The target is large ribosomal subunit protein bL21 from the Parcubacteria group.

Target sequence: MFAIIETGGKQYKVTSGEKLKVEKLGLKAGESVMFENVLLTNDGKETMIGQPYLKGTAVKAKVLAEGKDKKKIVFRFHSKTRYRKLKGHRQQHTLIEIETVA

Starting minibinder sequence: GEFSEAELKKLMRNIQNLKALIARRARKIIEEVEEDEEESEEEKRRKRRIARRIRRRAENLFDAVVKKGNPTKKILNKMIDLLVALAELNQ

This is the structural model for those sequences.
């Protein structure tokens, strides 16, 4: 069984027990979150599809951590100097664990 | 399996709703990619191209269903796969 949720302007395919990074939620580790913007659920037999969101459906998750990505190895950028003032912010994300898809 | 008239209507509605969700998500990806200052122009073009291709495929699947008047579970599953592909493109 899986769902597709929308949060922070992005979609995520989620299943119970899954850990994933989503756009920053501004929550602390240990807090619970309910994602009410559910686009689709699929239980292997039946698919429920939103217009755009399913009513009365939510995905519950637990915040594991709030943080920034580890720096990746960065290739040389031709436009790096253009950026420096615009790229002052690192991408922020929240690590969550999906508790229930329902 | 064989579908009743009510089940066929539900299946057609689901396929139509998936087409709409795919189109909405593809448009959002294209807009978000243009605003992303962290990615190279080559990667932005690749993501936009893939999003447009997925949208077109969903449109073609829907048009085929409308032309034949015969929605199938197989087509529904293909549309679900397309929405999943869009979700994974932006992860």
């Amino acid at each position: 069984m899986f769902a597709i949720i929308e949060t922070g302007g992005k979609q995520y395919k989620v299943t119970s027990g899954e850990k994933l990074k989503v756009e920053k939620l501004g929550l602390k580790a240990g807090e619970s979150v309910m994602f009410e913007n559910v686009l689709l659920t699929n239980d292997g037999k039946e698919t429920m599809i939103g217009q755009p969101y399913l009513k009365g459906t939510a995905v519950k998750a637990k915040v594991l951590a709030e943080g920034k990505d580890k720096k990746k190895i960065v290739f040389r950028f031709h436009s790096k100097t253009r950026y420096r003032k615009l790229k002052g912010h690192r991408q922020q994300h929240t690590l969550i664990e999906i508790e229930t898809v329902a | 399996g064989e579908f009743s008239e009510a089940e066929l209507k539900k299946l057609m509605r689901n396929i139509q709703n998936l087409k709409a969700l795919i189109a909405r998500r593809a448009r959002k990806i294209i807009e978000e990619v243009e605003e992303d200052e962290e990615e190279s122009e080559e990667e932005k073009r690749r993501k936009r191209r893939i999003a447009r291709r997925i949208r077109r495929r969903a449109e073609n699947l829907f048009d085929a269903v409308v032309k034949k008047g015969n929605p199938t579970k197989k087509i529904l599953n293909k549309m679900i796969d397309l929405l999943v592909a869009l979700a994974e493109l932006n992860q």

All structures here are computer models, and every effect on binding is predicted from those models rather than measured.

## Round 1: E32→Q

The mutation E32→Q, in helix 1 of the binder, ranks far better than the starting design. The glutamate only grazes target G9, whereas the glutamine forms a hydrogen bond with the backbone of that loop residue. The side chains are similar in size, but an amide can donate a hydrogen bond and a carboxylate cannot, which probably accounts for the gain. This variant becomes the parent sequence.

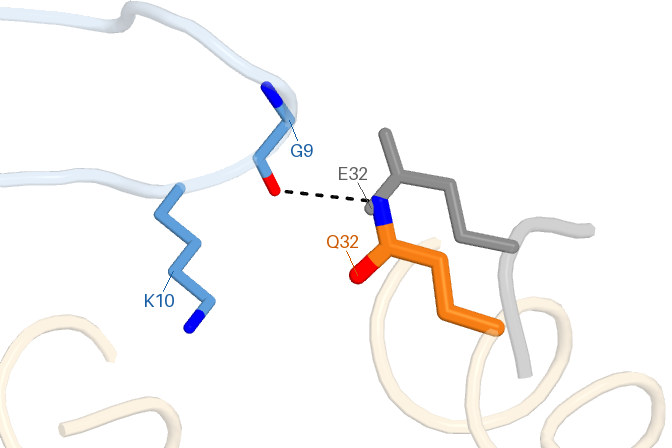
E32→Q beside target G9 and K10, with the old side chain in gray, the new one in orange and target residues in blue. Here and below, any dashes link polar atoms that lie close in one sampled model; the text goes by what most predictions agree on, which may be fewer bonds.

## Round 2: N14→L

With N14→L in helix 1, predicted affinity is far lower. Both side chains rest against target I49, so the more hydrophobic leucine finds no new partner. Farther along the helix, binder R24 loses its hydrogen bond to target Y53, and binder R25 loses its bond to the backbone of target G9. The branched leucine may alter how the helix sits. The parent sequence keeps N14.

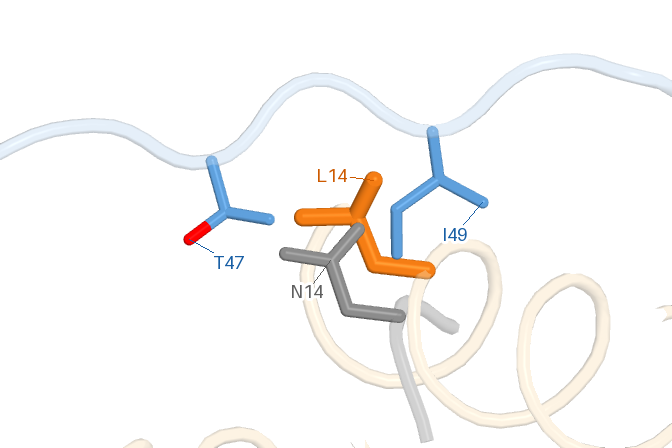
N14→L with target T47 and I49.

## Round 3: R24→V and S40→E

Together, R24→V in helix 1 and S40→E in a loop are predicted to destabilize the complex. R24 forms a salt bridge with target E6, lies against P52 and hydrogen-bonds to Y53. The short, nonpolar valine keeps none of these, and the bond from binder R25 to the target G9 backbone also disappears. Position 40 has no lasting contact as either residue, so removing the arginine is the likelier cause, although neither mutation is tested alone. Both are discarded.

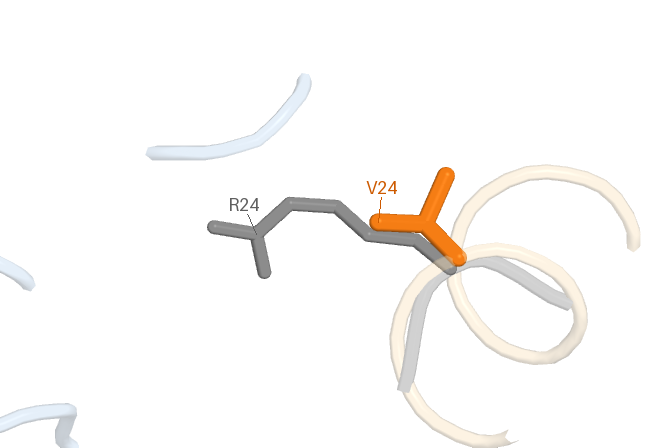
R24→V, with the old binder overlaid on the new pose and no target residue near enough to draw.

## Round 4: L83→A

The helix 3 mutation L83→A is expected to reduce affinity. Leucine packs against I4 on a target strand, which alanine can scarcely reach. Helix 1 also loosens: binder L21 leaves target P52, and binder R24 no longer bonds to target Y53. A large hydrophobic side chain here appears to help seat both helices, and L83 stays.

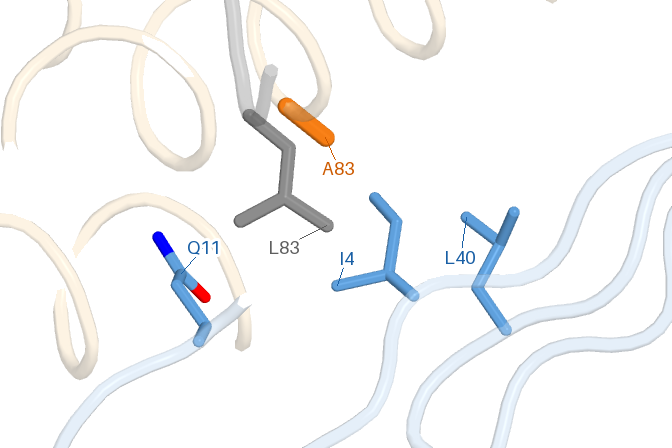
L83→A among target I4, Q11 and L40.

## Round 5: R25→H

A variant carrying R25→H in helix 1 is predicted to bind worse. Arginine lies against target Q11 and hydrogen-bonds to the G9 backbone. Histidine keeps the Q11 packing but bonds to Q11 in place of G9, while binder L21 loses contact with target L39. The new bond apparently does not make up for these losses, and the mutation is dropped.

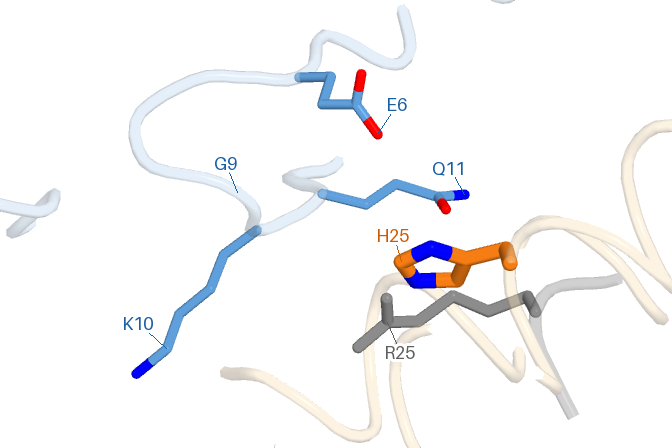
R25→H with target E6, G9, K10 and Q11.

## Round 6: A87→L

A87→L, in helix 3, ranks far worse than the parent sequence. Alanine sits against target Q11, whereas leucine engages I4 and the binder shifts on the target. Binder L21 and R24 both lose their packing with target P52, and R24 loses its salt bridge to target E6. Leucine is probably too bulky for this site, gaining a hydrophobic contact at the expense of helix 1. It is not retained.

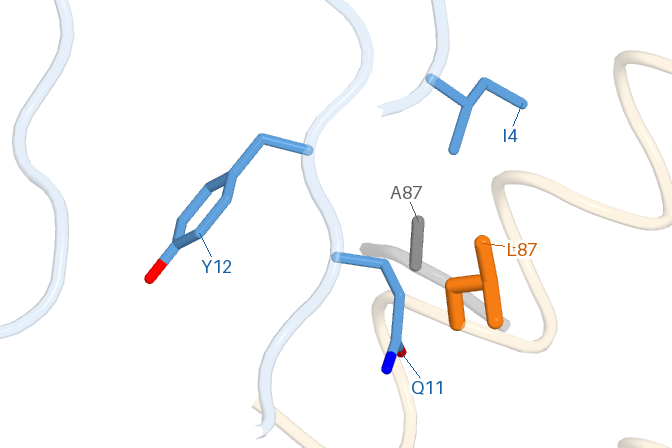
A87→L next to target I4, Q11 and Y12.

## Round 7: K73→M

Predicted affinity is lower after K73→M in helix 3. The lysine only brushes target K45, and methionine has no persistent contact. In helix 1, R25 gains packing with target E6 but gives up its bond to the G9 backbone, and R24 loses its polar links to target E6 and Y53. The local contacts do not explain these distant changes. The parent sequence stands.

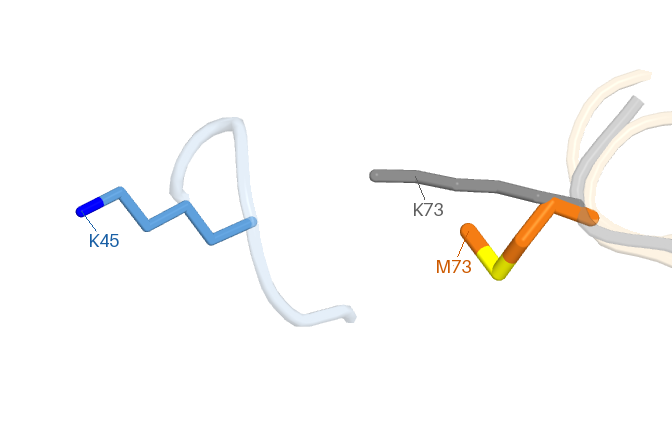
K73→M near target K45.

## Round 8: N14→K

N14→K in helix 1 is predicted to stabilize the complex. Lysine preserves the packing that asparagine has with target I49, and adds a salt bridge to E46 and a hydrogen bond to the T47 backbone. Its hydrocarbon stem can lie along the isoleucine while its charged tip reaches polar partners. Leucine has no such tip, which may explain the opposite result in round 2. K14 joins Q32 in the parent sequence.

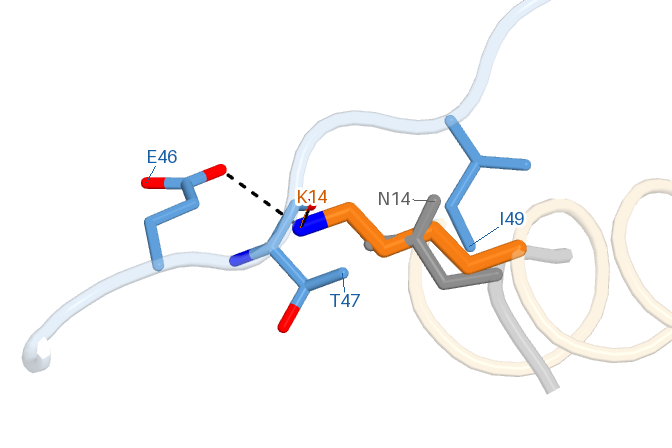
N14→K with target E46, T47 and I49.

## Round 9: F62→Y

The mutation F62→Y in helix 2 leaves predicted affinity essentially unchanged. Neither aromatic residue makes sustained contact with the target, so the added hydroxyl presumably has nothing to offer the interface. F62 is kept.

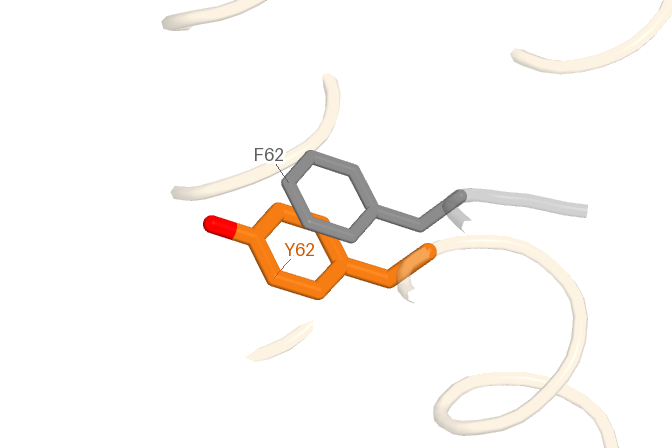
F62→Y, with no target residue close enough to be shown.

## Round 10: N90→Q

With N90→Q at the end of helix 3, the design ranks about the same. Asparagine makes only glancing contact with target K10 in the parent sequence, and the longer glutamine settles against it. Binder R25 also gains a salt bridge to target E6, packing with target K10 and a hydrogen bond to target Q11. These additions bring no clear benefit, a reminder that extra contacts need not improve a design. The mutation is not carried forward.

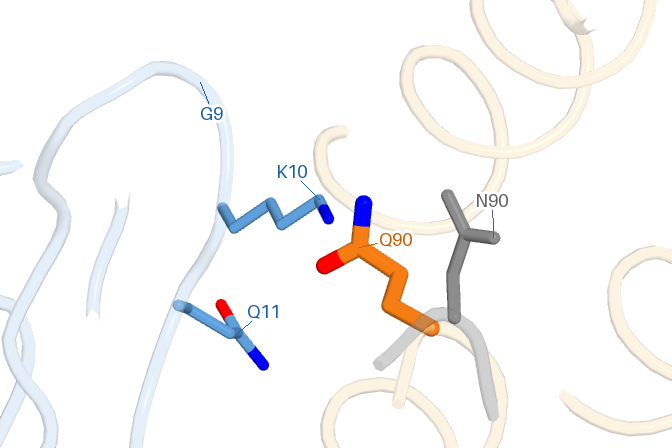
N90→Q near target G9, K10 and Q11, with the old binder superimposed on the new pose.

## Round 11: L18→F and L76→G

The pairing of L18→F in helix 1 with L76→G in helix 3 is predicted to bind far worse. In the parent sequence, L18 packs against target I49, and L76 lightly touches target T47 and I49. The variant cannot be placed reliably on the target, so its contacts are unknown. Phenylalanine could crowd I49, and glycine could weaken the helix or leave a cavity, but the effects cannot be separated. Both leucines remain.

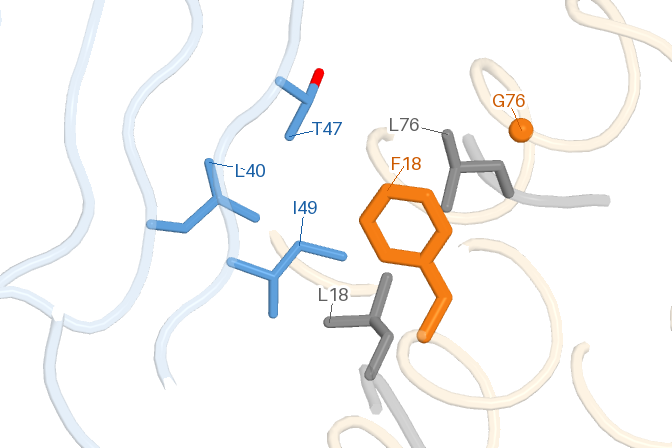
L18→F and L76→G with target L40, T47 and I49.

## Round 12: V84→I and A87→T

Combining V84→I and A87→T in helix 3 has little effect on predicted affinity. Isoleucine retains valine's contact with target K13 and also reaches F2. Threonine retains alanine's contact with target Q11, hydrogen-bonds to it and extends to Y12, while binder N17 picks up target I49. Position 87 seems to accommodate threonine more readily than the larger leucine, but the pair offers no evident advantage and is not adopted.

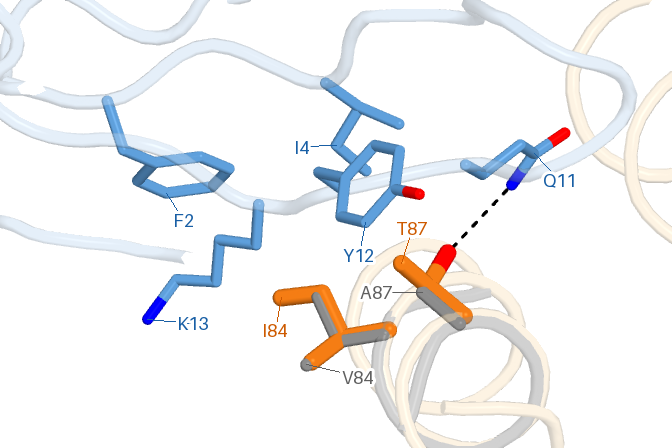
V84→I and A87→T with target F2, I4, Q11, Y12 and K13, the old binder overlaid on the new pose.

## Round 13: R25→T and A87→T

R25→T in helix 1, together with A87→T in helix 3, is expected to enhance affinity. T25 stays against target Q11 but lacks arginine's bond to the G9 backbone. T87 contacts target I4 and Y12 as well as Q11, the partner of the original alanine. The pose shifts, and binder Q32 and N90 both come to rest against target K10. Binder N90 also gains a hydrogen bond to the target Q11 backbone as binder Q91 loses one.

Compact side chains around Q11 may let the helices settle more favorably on this strand. Neither mutation is tested alone, and T87 brings no gain alongside I84, so the credit belongs to the pair. Both enter the parent sequence.

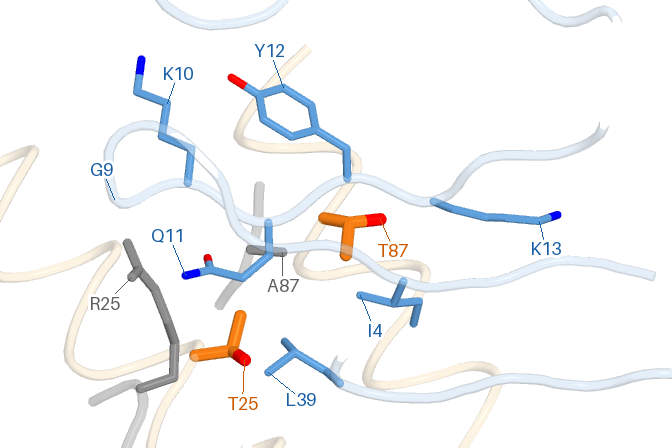
R25→T and A87→T amid target I4, G9, K10, Q11, Y12, K13 and L39.

## Round 14: N17→L and T25→S

The helix 1 mutations N17→L and T25→S rank about level with the parent sequence. Leucine keeps asparagine's contact with target Q51 and adds I49, while serine lies against Q11 as threonine does. Elsewhere, binder R13 gains a hydrogen bond to target Q51, and binder E38 leaves target H89. The changes may be individually minor or may offset each other. Neither mutation is kept.

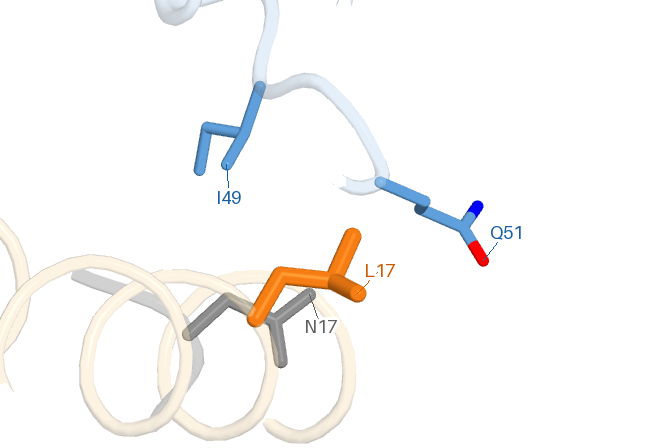
N17→L beside target I49 and Q51.

## Round 15: E38→D

Predicted binding is much the same with E38→D, in a binder loop. Both acidic side chains lie against H89 in a target loop, suggesting that this contact tolerates a shorter residue of the same charge. The parent sequence retains E38.

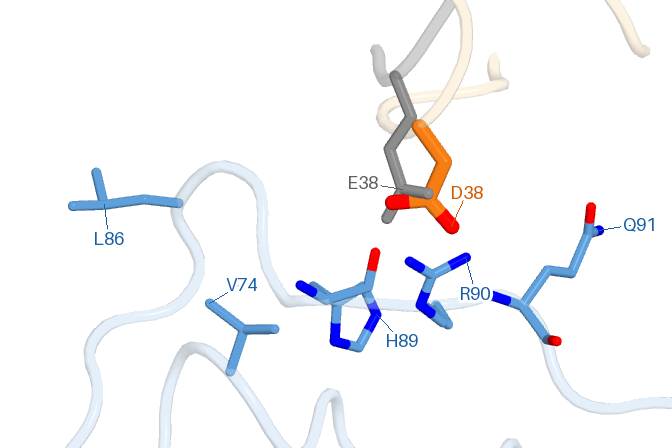
E38→D with target V74, L86, H89, R90 and Q91.

## Round 16: I80→V

I80→V in helix 3 is predicted to be roughly neutral. Isoleucine packs against target T47, whereas valine only skims F2, L40 and T47. Both are β-branched and hydrophobic, which may be why the lighter contact costs little. I80 stays in place.

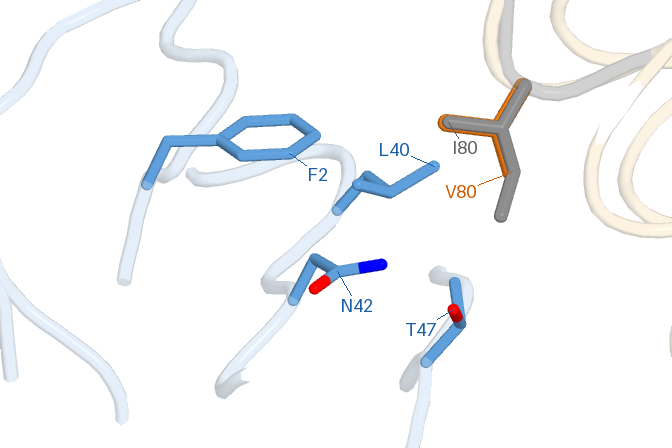
I80→V among target F2, L40, N42 and T47.

## The final design

The best design is the parent sequence established in round 13, carrying N14→K, R25→T, E32→Q and A87→T. It ranks far better than the starting design, and its interface is modelled with confidence.

Final sequence: GEFSEAELKKLMRKIQNLKALIARTARKIIEQVEEDEEESEEEKRRKRRIARRIRRRAENLFDAVVKKGNPTKKILNKMIDLLVALTELNQ

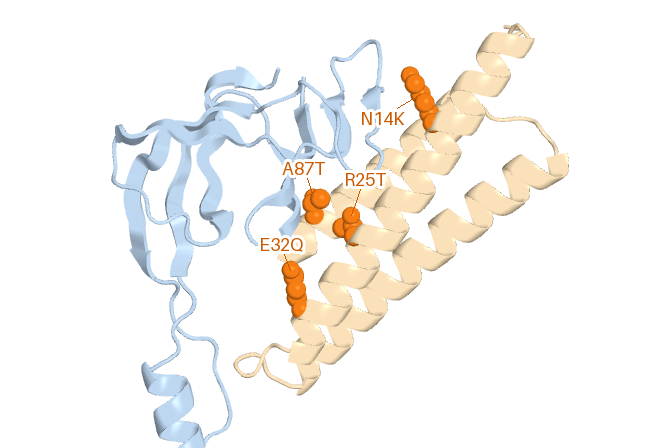
The whole final complex, with the target in pale blue, the binder in pale orange and the side chains that differ from the start as orange spheres.

## What the target wants from a binder

The predictions favor an interface carried by helices 1 and 3, with hydrophobic packing flanked by well-placed polar groups. On helix 1, the clearest preferences are glutamine at 32, which bonds to the target G9 backbone, and lysine at 14, which links target E46, T47 and I49. Between them, L18 and L21 cover the hydrophobic surface formed by target L39, I49 and P52. Arginine appears valuable at 24, where it spans target E6, P52 and Y53, and losses of its contacts recur among the variants that rank worse.

On helix 3, the models favor a leucine-sized hydrophobic residue at 83 against target I4, with I80 and V84 packing nearby. Around target Q11, they prefer compact threonines at 25 and 87 as a pair, supported by hydrogen bonds from binder N90. Conservative mutations at binder positions 38, 62, 80 and 90 make little difference.

The predictions argue against leucine at 14 or 87, histidine at 25, methionine at 73 and alanine at 83, and against the combinations of V24 with E40 and F18 with G76. Added hydrophobic bulk alone brings no predicted gain in these rounds. The favored mutations introduce polar or charged side chains that fit their target neighbors while preserving the hydrophobic packing.